The starting design is an antibody Fv set against a SpoVG family protein from Devosia. Its heavy chain (HC) and light chain (LC) are each numbered sequentially, and residues without a chain label belong to the target.

Target: MRVIQTHLMAPSGHRTGHTCLGFFDLELSSNVRLYKIALLRMRDGRFRSVAPYAGKNLAATFSPALAERITALALDAFGEHAHAA

Starting design: VH: DVQLQESGPSLVKPSQTLSLTCSVTGDSITRVLVSWIRKFPGNRLEYMGYVFNKDITYYNPSLKSRISITRDTSKNQYYLDLNSVTTEDTATYYCANISGKYWGQGTLVTVSA VL: DIVLTQSPATLSVTPGNSVSLSCRASQSVYELLHWYQQKSHESPRLLIKFVDERMSGIPSRFSGSGSGTDFTLSINSVETEDFGMYFCQQRRSINLTFGGGTKLEIK

Here is the predicted structure of the unmutated complex.
């Protein structure tokens, strides 16, 4: 499981009510890639990852353990994004 | 090539504010997200906090309101302020990117009367 | 806080022999564990991220294993350049914590 690409953005509102910091693409396994997962900052200071939407509905949901793992990978990848040059 | 370097005073008196600068070269700090870590005598490492995006920060609860991490994008620098220091704040202070891939060289700060 | 306990505190080894360094977490951290090396008068160096992902430029004699609460850093055929401190770090909690370290020294 690895982050493919990140898109860091200026903080903005998200439909969940949390602050959106950007989006990232994830290779969940060799057979599954997810695109445009949102990285969010909650008011209590925790980070959260939200699967892409298909219209009004989430295209997928993550178990709590998987969501924590995905969020940790995203934070590392956003921390490395700026040094690709 | 991204490089980080800490600077600031090596000696601070108790009750004063410890102020350090992390200078970043090789990329803009809008893309290099910096955290601060300190190493105490006896080799214990403590993660102090970071700035993620503009005004979004995380601080170690053990440092509570004593710590402030800020940045100035025009100077490409991050800053650490630690208020009301005691001798227990004597440590080597590092700046590093959030992933821990890039580290500064570290700067020893001694808090002594 | 998630407490990481590293053992042994000091490990003496003759170059050419293999060693294993232990890191135990007070609660599960899944695979969200990093290993750092710190030599005298140097900054920490990220060796392995997420248990077993060796960083670019790290020799293949370094490997990591484990999950949940029990993790191991293995060094096959220790070289003289490998002596120094080794720290584990958990990345499950936003309050990132380090282990107390293991000093690897020449026997």
């Amino acid at each position: 499981m690895r982050v493919i690409q990140t898109h860091l953005m200026a903080p903005s509102g998200h439909r969940t009510g949390h602050t959106c910091l950007g989006f990232f693409d994830l290779e969940l396994s060799s057979n599954v890639r997810l695109y445009k997962i949102a990285l969010l900052r909650m008011r209590d200071g925790r980070f959260r990852s939200v699967a892409p939407y298909a219209g009004k509905n989430l295209a997928a949901t993550f178990s709590p353990a998987l969501a924590e793992r995905i969020t940790a990978l995203a934070l590392d990848a956003f921390g490395e994004h700026a040094h690709a040059a | 090539d991204v490089q980080l370097q800490e600077s600031g005073p090596s000696l601070v008196k108790p009750s004063q504010t410890l102020s350090l600068t992390c200078s970043v070269t090789g990329d803009s700090i809008t893309r290099v997200l910096v955290s601060w870590i300190r190493k105490f005598p006896g080799n214990r490492l403590e993660y102090m906090g970071y700035v993620f995006n503009k005004d979004i920060t995380y601080y170690n609860p053990s440092l509570k309101s004593r710590i402030s991490i800020t940045r100035d994008t025009s100077k490409n620098q991050y800053y650490l302020d630690l208020n009301s220091v005691t001798t227990e704040d004597t440590a080597t202070y590092y700046c590093a990117n959030i992933s821990g891939k890039y580290w500064g060289q570290g700067t020893l700060v001694t808090v002594s009367a | 806080d998630i407490v990481l306990t590293q053992s042994p505190a000091t490990l003496s080894v003759t170059p050419g022999n293999s060693v294993s360094l232990s890191c135990r977490a007070s609660q599960s951290v899944y695979e969200l564990l990093h290993w750092y090396q710190q030599k005298s008068h140097e900054s920490p160096r990220l060796l392995i991220k997420f248990v077993d992902e060796r960083m670019s430029g790290i020799p293949s004699r370094f490997s990591g294993s484990g999950s949940g609460t029990d993790f191991t850093l293995s060094i096959n055929s220790v070289e003289t350049e490998d002596f120094g401190m080794y720290f584990c770090q958990q990345r499950r909690s936003i309050n990132l914590t380090f282990g107390g370290g293991t000093k690897l020294e020449i026997k």

HC CDR-H2 lies against a hydrophobic patch formed by strand residues Leu8, Leu21, Leu39 and Phe47 and helix residues Leu75 and Phe78. The LC follows the helical surface, making salt bridges to Glu68, Arg69 and Asp76. All structures and binding changes here are computed, not measured. Each candidate is compared with the reference, the best design so far.

Is the HC Phe52→Glu candidate predicted to outperform the reference at binding?

Result: No, it underperforms by far, and no reliable pose emerges. HC Phe52 touches all six residues of the hydrophobic patch, where a carboxylate would probably lose water without gaining a partner.

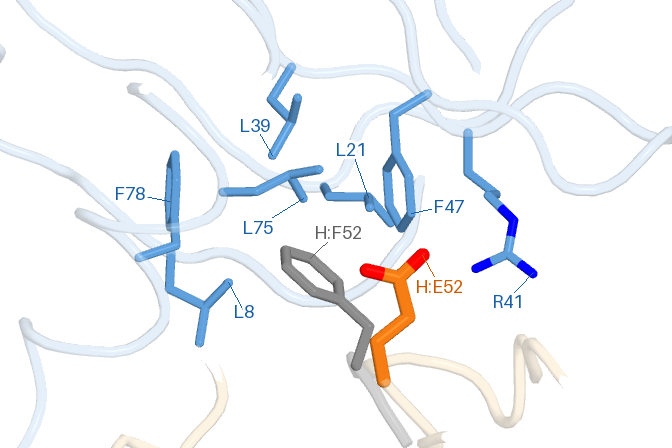
HC Phe52→Glu on the earlier pose near Leu21, Phe47 and Leu75, with the old side chain gray, the new orange and target residues blue. Throughout, dashed lines are the polar contacts of just the one model drawn; the text follows the consensus of the predictions, so the two can differ.

Is LC Ile94→Gln modelled as a weaker or stronger partner for the target?

Result: Stronger, it appears, and it becomes the reference. This CDR-L3 position trades packing on Phe47 for a hydrogen bond to the Gly45 backbone, which plausibly suits a long amide. HC Ile98 also gains contact with Leu75.

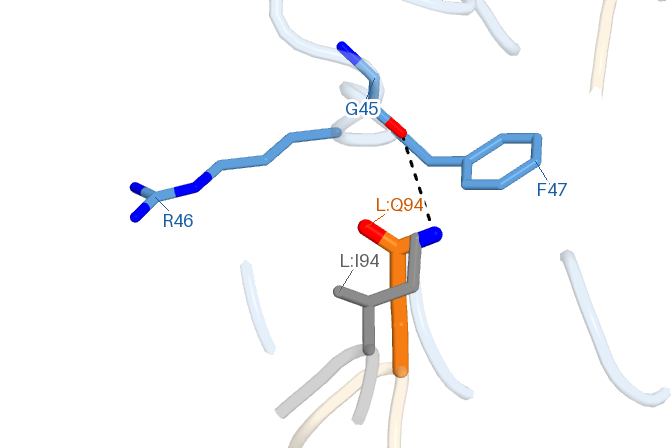
LC Ile94→Gln beside Gly45, Arg46 and Phe47.

Would HC Arg31→Gln, Val32→Met and Thr57→Ser, with LC Arg92→Ser, hurt binding?

Result: Yes, they are predicted to hurt badly, leaving the pose uncertain. In the reference, HC Arg31 rests on Ala82, the HC Thr57 backbone bonds to Arg41, LC Arg92 pairs with Glu68, and HC Val32 has no steady contact. No single substitution can be blamed.

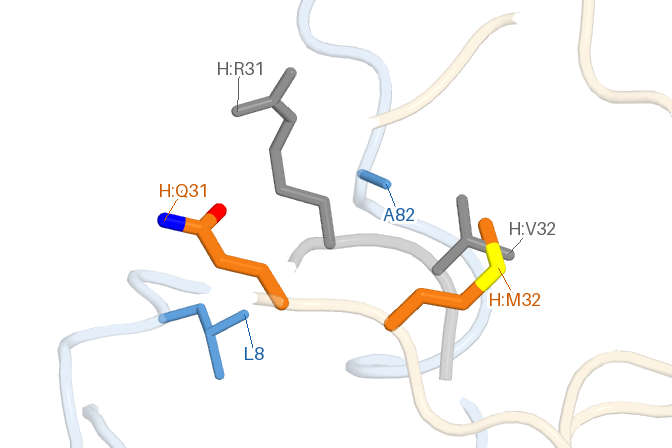
HC Arg31→Gln and Val32→Met on the earlier pose, with Leu8 and Ala82.

Can HC Phe52→Leu with Ser99→Gly out-bind the reference?

Result: No, the prediction falls short. HC Leu52 keeps Phe47 but loses Leu21 and Leu75, suggesting it is too small for the patch. HC Gly99, in CDR-H3, gives up serine's packing on Asp76 and hydrogen bond to Glu80. Either loss could matter.

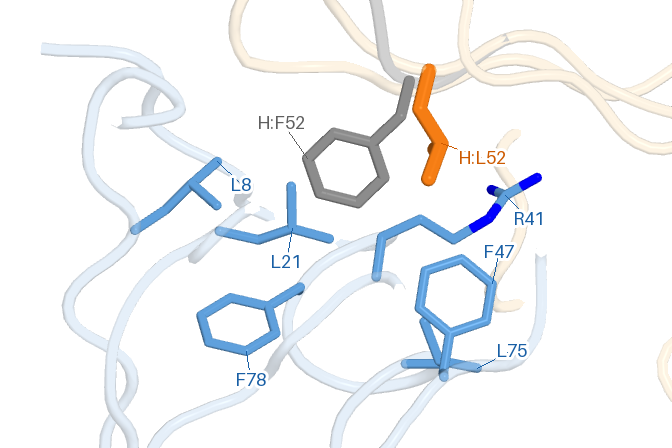
HC Phe52→Leu among Leu21, Phe47 and Leu75.

Is HC Thr57→Ala expected to increase affinity?

Result: No; little change is expected, and the reference stays. The backbone hydrogen bond to Arg41 fades to a glancing contact and HC Ile56 loses Leu21, so the contacts do not explain the tie.

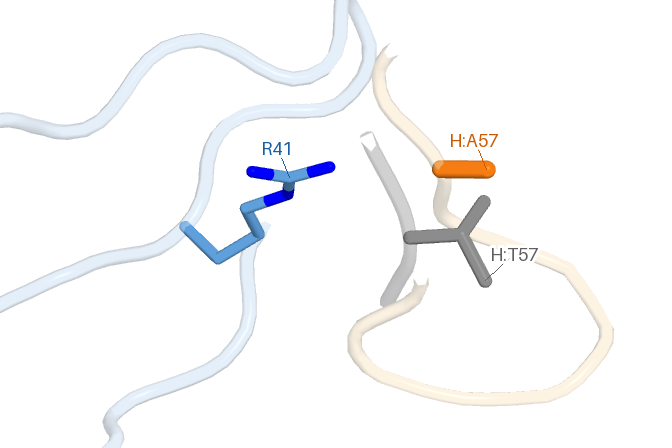
HC Thr57→Ala beside Arg41.

Is the LC Glu31→Asp candidate predicted to be a poorer binder than the reference?

Result: No, a better one, and it is carried forward. The shorter CDR-L1 acid keeps its salt bridge to Arg69 as the pose shifts. HC Leu33 gains a backbone hydrogen bond with Gly79, HC Asn97 switches from Gly79 to Glu80, and LC Leu32 reaches Glu68. Although HC Phe52 loses Phe47 and HC Ile98 loses Leu75, the new seating may explain the gain.

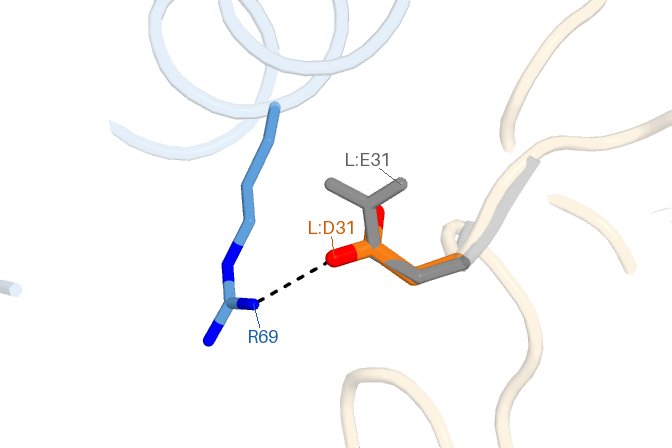
LC Glu31→Asp beside Arg69, with the old binder laid onto the new pose.

Do HC Val32→Thr and Lys54→Asn, with LC Asp31→Glu and Gln94→Ser, outperform the reference in the model?

Result: No, they underperform. The two HC positions make little contact before or after. LC Glu31 still pairs with Arg69, but the pose shifts, losing the HC Leu33–Gly79 and HC Asn97–Glu80 bonds. LC Ser94 no longer bonds to Gly45. The candidate thus removes both earlier gains, a likely but unisolated cause.

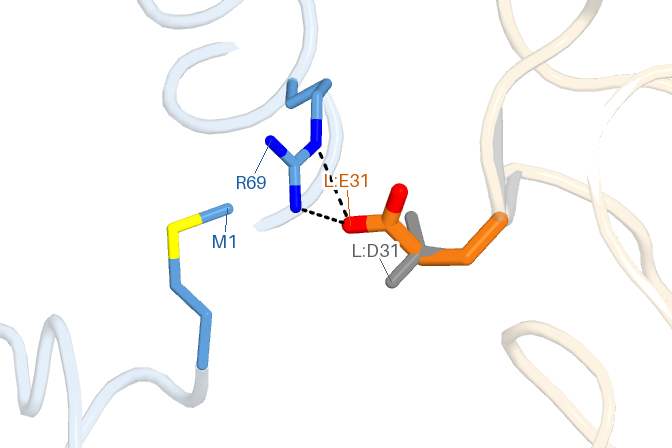
LC Asp31→Glu with Arg69 and Met1, the old binder laid onto the new pose.

Does HC Ile56→Leu make a weaker or stronger predicted partner?

Result: Weaker, it appears. Isoleucine at this CDR-H2 position touches both Leu21 and Phe47, whereas leucine keeps only Leu21. The two are equal in size, so the branching probably matters.

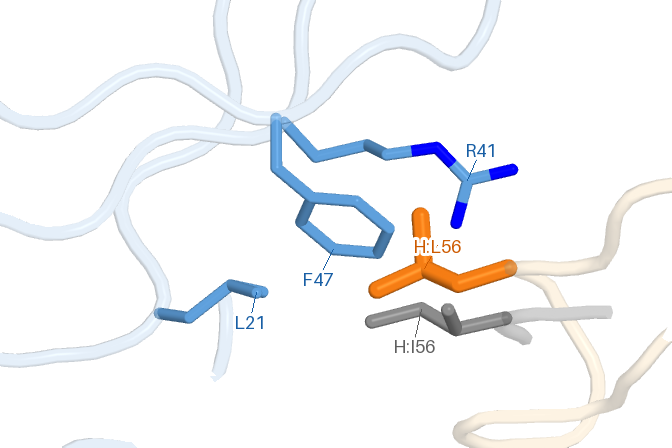
HC Ile56→Leu near Leu21, Arg41 and Phe47.

Would HC Ile56→Glu hurt how the binder sticks?

Result: Yes, it is predicted to hurt greatly, and no dependable pose is found. Despite nearby Arg41, an acid seems a poor replacement for the hydrocarbon covering Leu21 and Phe47.

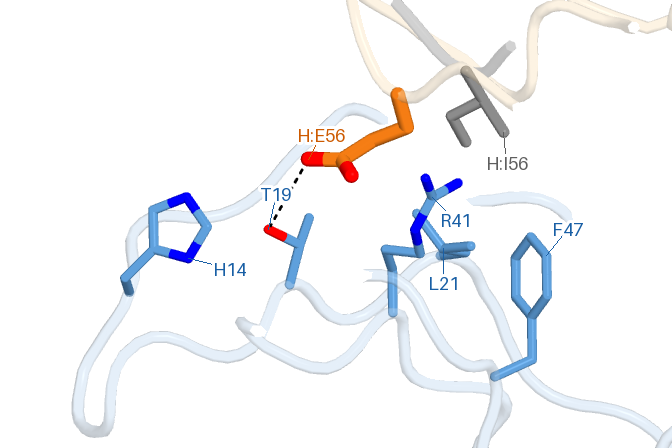
HC Ile56→Glu near Leu21, Arg41 and Phe47.

Can the LC Arg91→Ile candidate out-bind the reference?

Result: No, it falls far short in the prediction, with its placement unresolved. Isoleucine cannot replace this CDR-L3 arginine's salt bridge to Asp76, and may leave that acid covered without a countercharge.

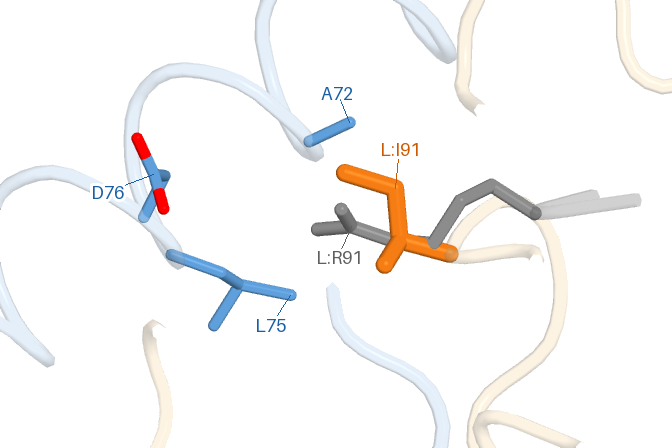
LC Arg91→Ile near Ala72, Leu75 and Asp76.

Are HC Ser99→Gly and LC Gln94→Ser together expected to increase affinity?

Result: No; a large decrease is expected, and the model cannot place the binder with confidence. The side chains that hydrogen-bond to Glu80 and Gly45 are both gone. Each substitution has appeared in a losing candidate, but never alone, so their shares are unknown.

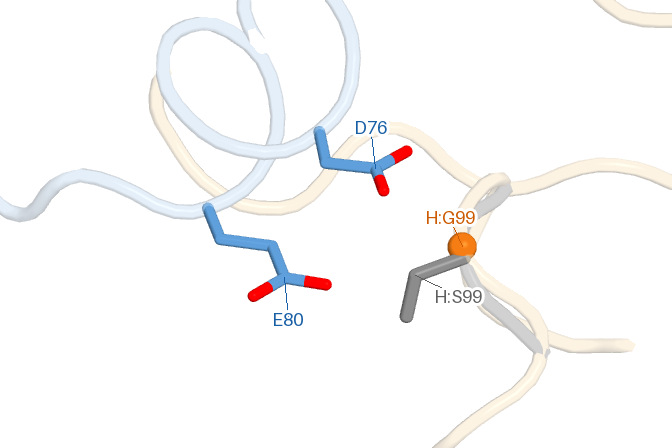
HC Ser99→Gly on the earlier pose, beside Asp76 and Glu80.

Does HC Arg31→Tyr with Leu33→Ile give a poorer predicted binder?

Result: No, a better one, which becomes the reference. In CDR-H1, HC Tyr31 keeps Leu8 and adds Ala82, giving up arginine's packing and backbone bond at Phe78. HC Ile33 retains the Gly79 bond and adds Leu75, while HC Phe52 regains Phe47. Fuller hydrophobic coverage may explain the pair's advantage.

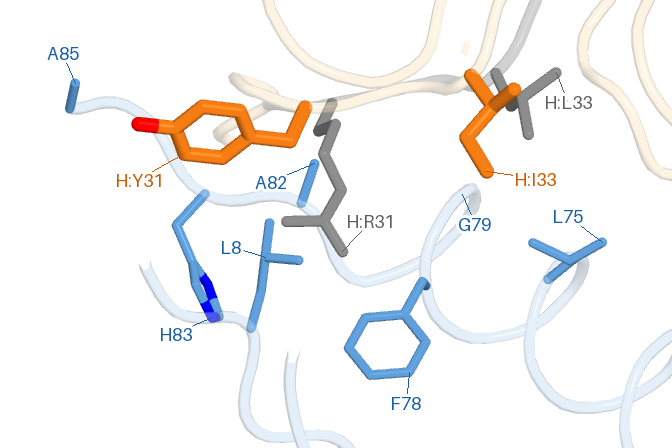
HC Arg31→Tyr and Leu33→Ile with Leu8, Leu75, Gly79 and Ala82.

Are HC Val32→Gly, Phe52→Trp, Asn53→Tyr and Lys54→Ala predicted to outperform the reference?

Result: Yes, they outperform it, and all four are kept. HC Trp52 spans the whole patch, adding Leu8, Leu39 and Leu75. HC positions 53 and 54 have no steady contact in the reference; now HC Tyr53 lies against Leu8, Met9 and Pro11 and hydrogen-bonds to the backbones of Met9 and Leu21, while HC Ala54 meets Pro11. HC position 32 still only grazes the target. The aromatics plausibly drive the gain, though neither is tested alone.

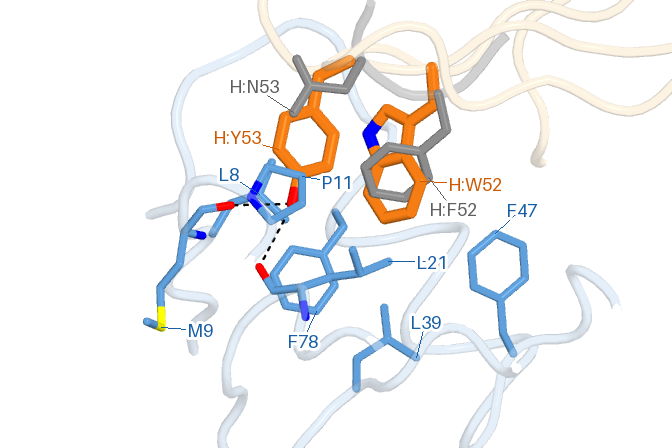
HC Phe52→Trp and Asn53→Tyr among Leu8, Met9, Pro11, Leu21 and Phe47.

Is HC Ile98→Tyr with LC Arg92→Lys a weaker or stronger partner in the model?

Result: Apparently neither, so the reference stands. HC Tyr98 packs against Leu75, which isoleucine only brushes, but HC Ile33 loses that contact, perhaps an even trade. LC position 92 hardly reaches Glu68 either way, and LC Gln94 picks up Phe47.

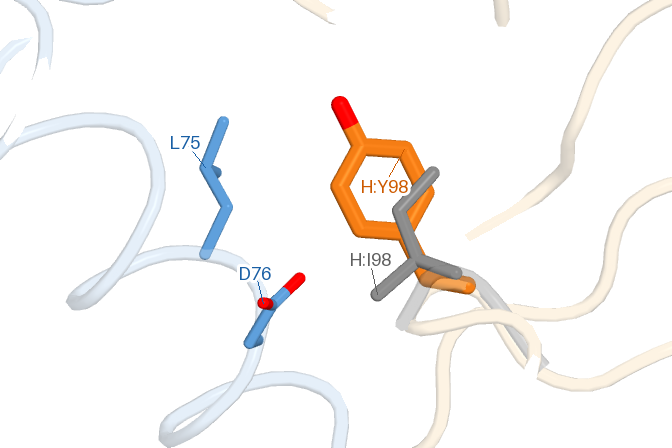
HC Ile98→Tyr beside Leu75 and Asp76.

Would LC Leu32→His hurt binding?

Result: Yes, it is predicted to hurt. This CDR-L1 leucine packs against Glu68 and Arg69, whereas histidine keeps only Glu68, perhaps fitting their aliphatic stems less well. HC Ile33 also loses Leu75. A salt bridge from LC Arg92 to Glu68 and contact between LC Gln94 and Phe47 apparently do not compensate.

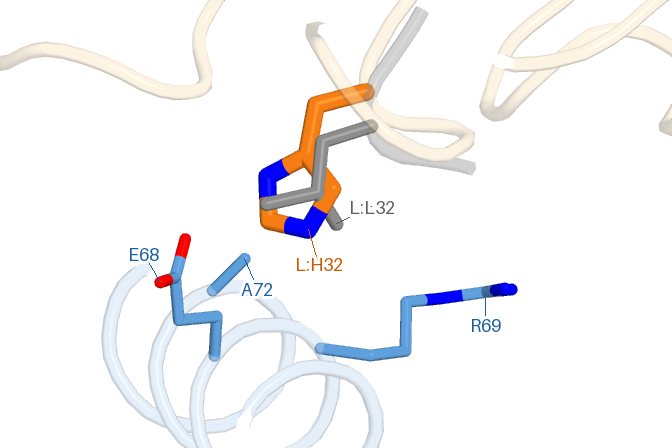
LC Leu32→His with Glu68, Arg69 and Ala72.

The best design overall carries HC Tyr31, Gly32, Ile33, Trp52, Tyr53 and Ala54 with LC Asp31 and Gln94. It has a confidently modelled interface and is predicted to bind far better than the start.

Final design: VH: DVQLQESGPSLVKPSQTLSLTCSVTGDSITYGIVSWIRKFPGNRLEYMGYVWYADITYYNPSLKSRISITRDTSKNQYYLDLNSVTTEDTATYYCANISGKYWGQGTLVTVSA VL: DIVLTQSPATLSVTPGNSVSLSCRASQSVYDLLHWYQQKSHESPRLLIKFVDERMSGIPSRFSGSGSGTDFTLSINSVETEDFGMYFCQQRRSQNLTFGGGTKLEIK

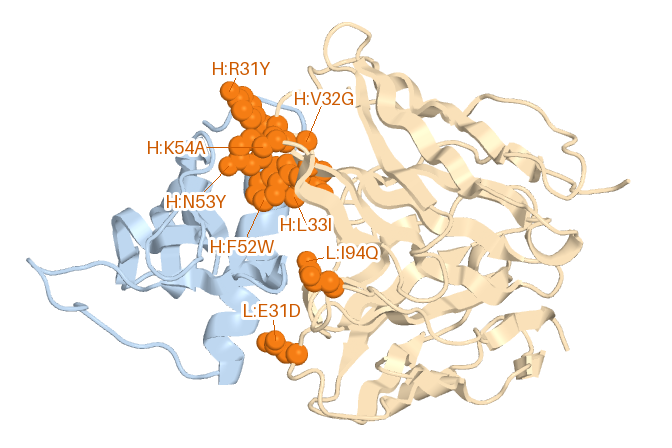
The final complex, target pale blue and binder pale orange, with side chains that differ from the start as orange spheres.

Against this target, the predictions favor a large aromatic at HC 52 over the hydrophobic patch and isoleucine at HC 56 beside Leu21. As parts of combined substitutions, they also favor tyrosines at HC 31 and 53 around Leu8, and HC Ile33 against Leu75 and Gly79. Along the helix, they prefer LC Arg91 opposite Asp76, the short acid LC Asp31 opposite Arg69, and aliphatic LC Leu32 against Glu68 and Arg69. LC Gln94 supplies an amide for the Gly45 backbone. They disfavor acids at HC 52 or 56, leucine at HC 56, histidine at LC 32, removing the charge at LC 91, and shortening HC Ser99 and LC Gln94 together.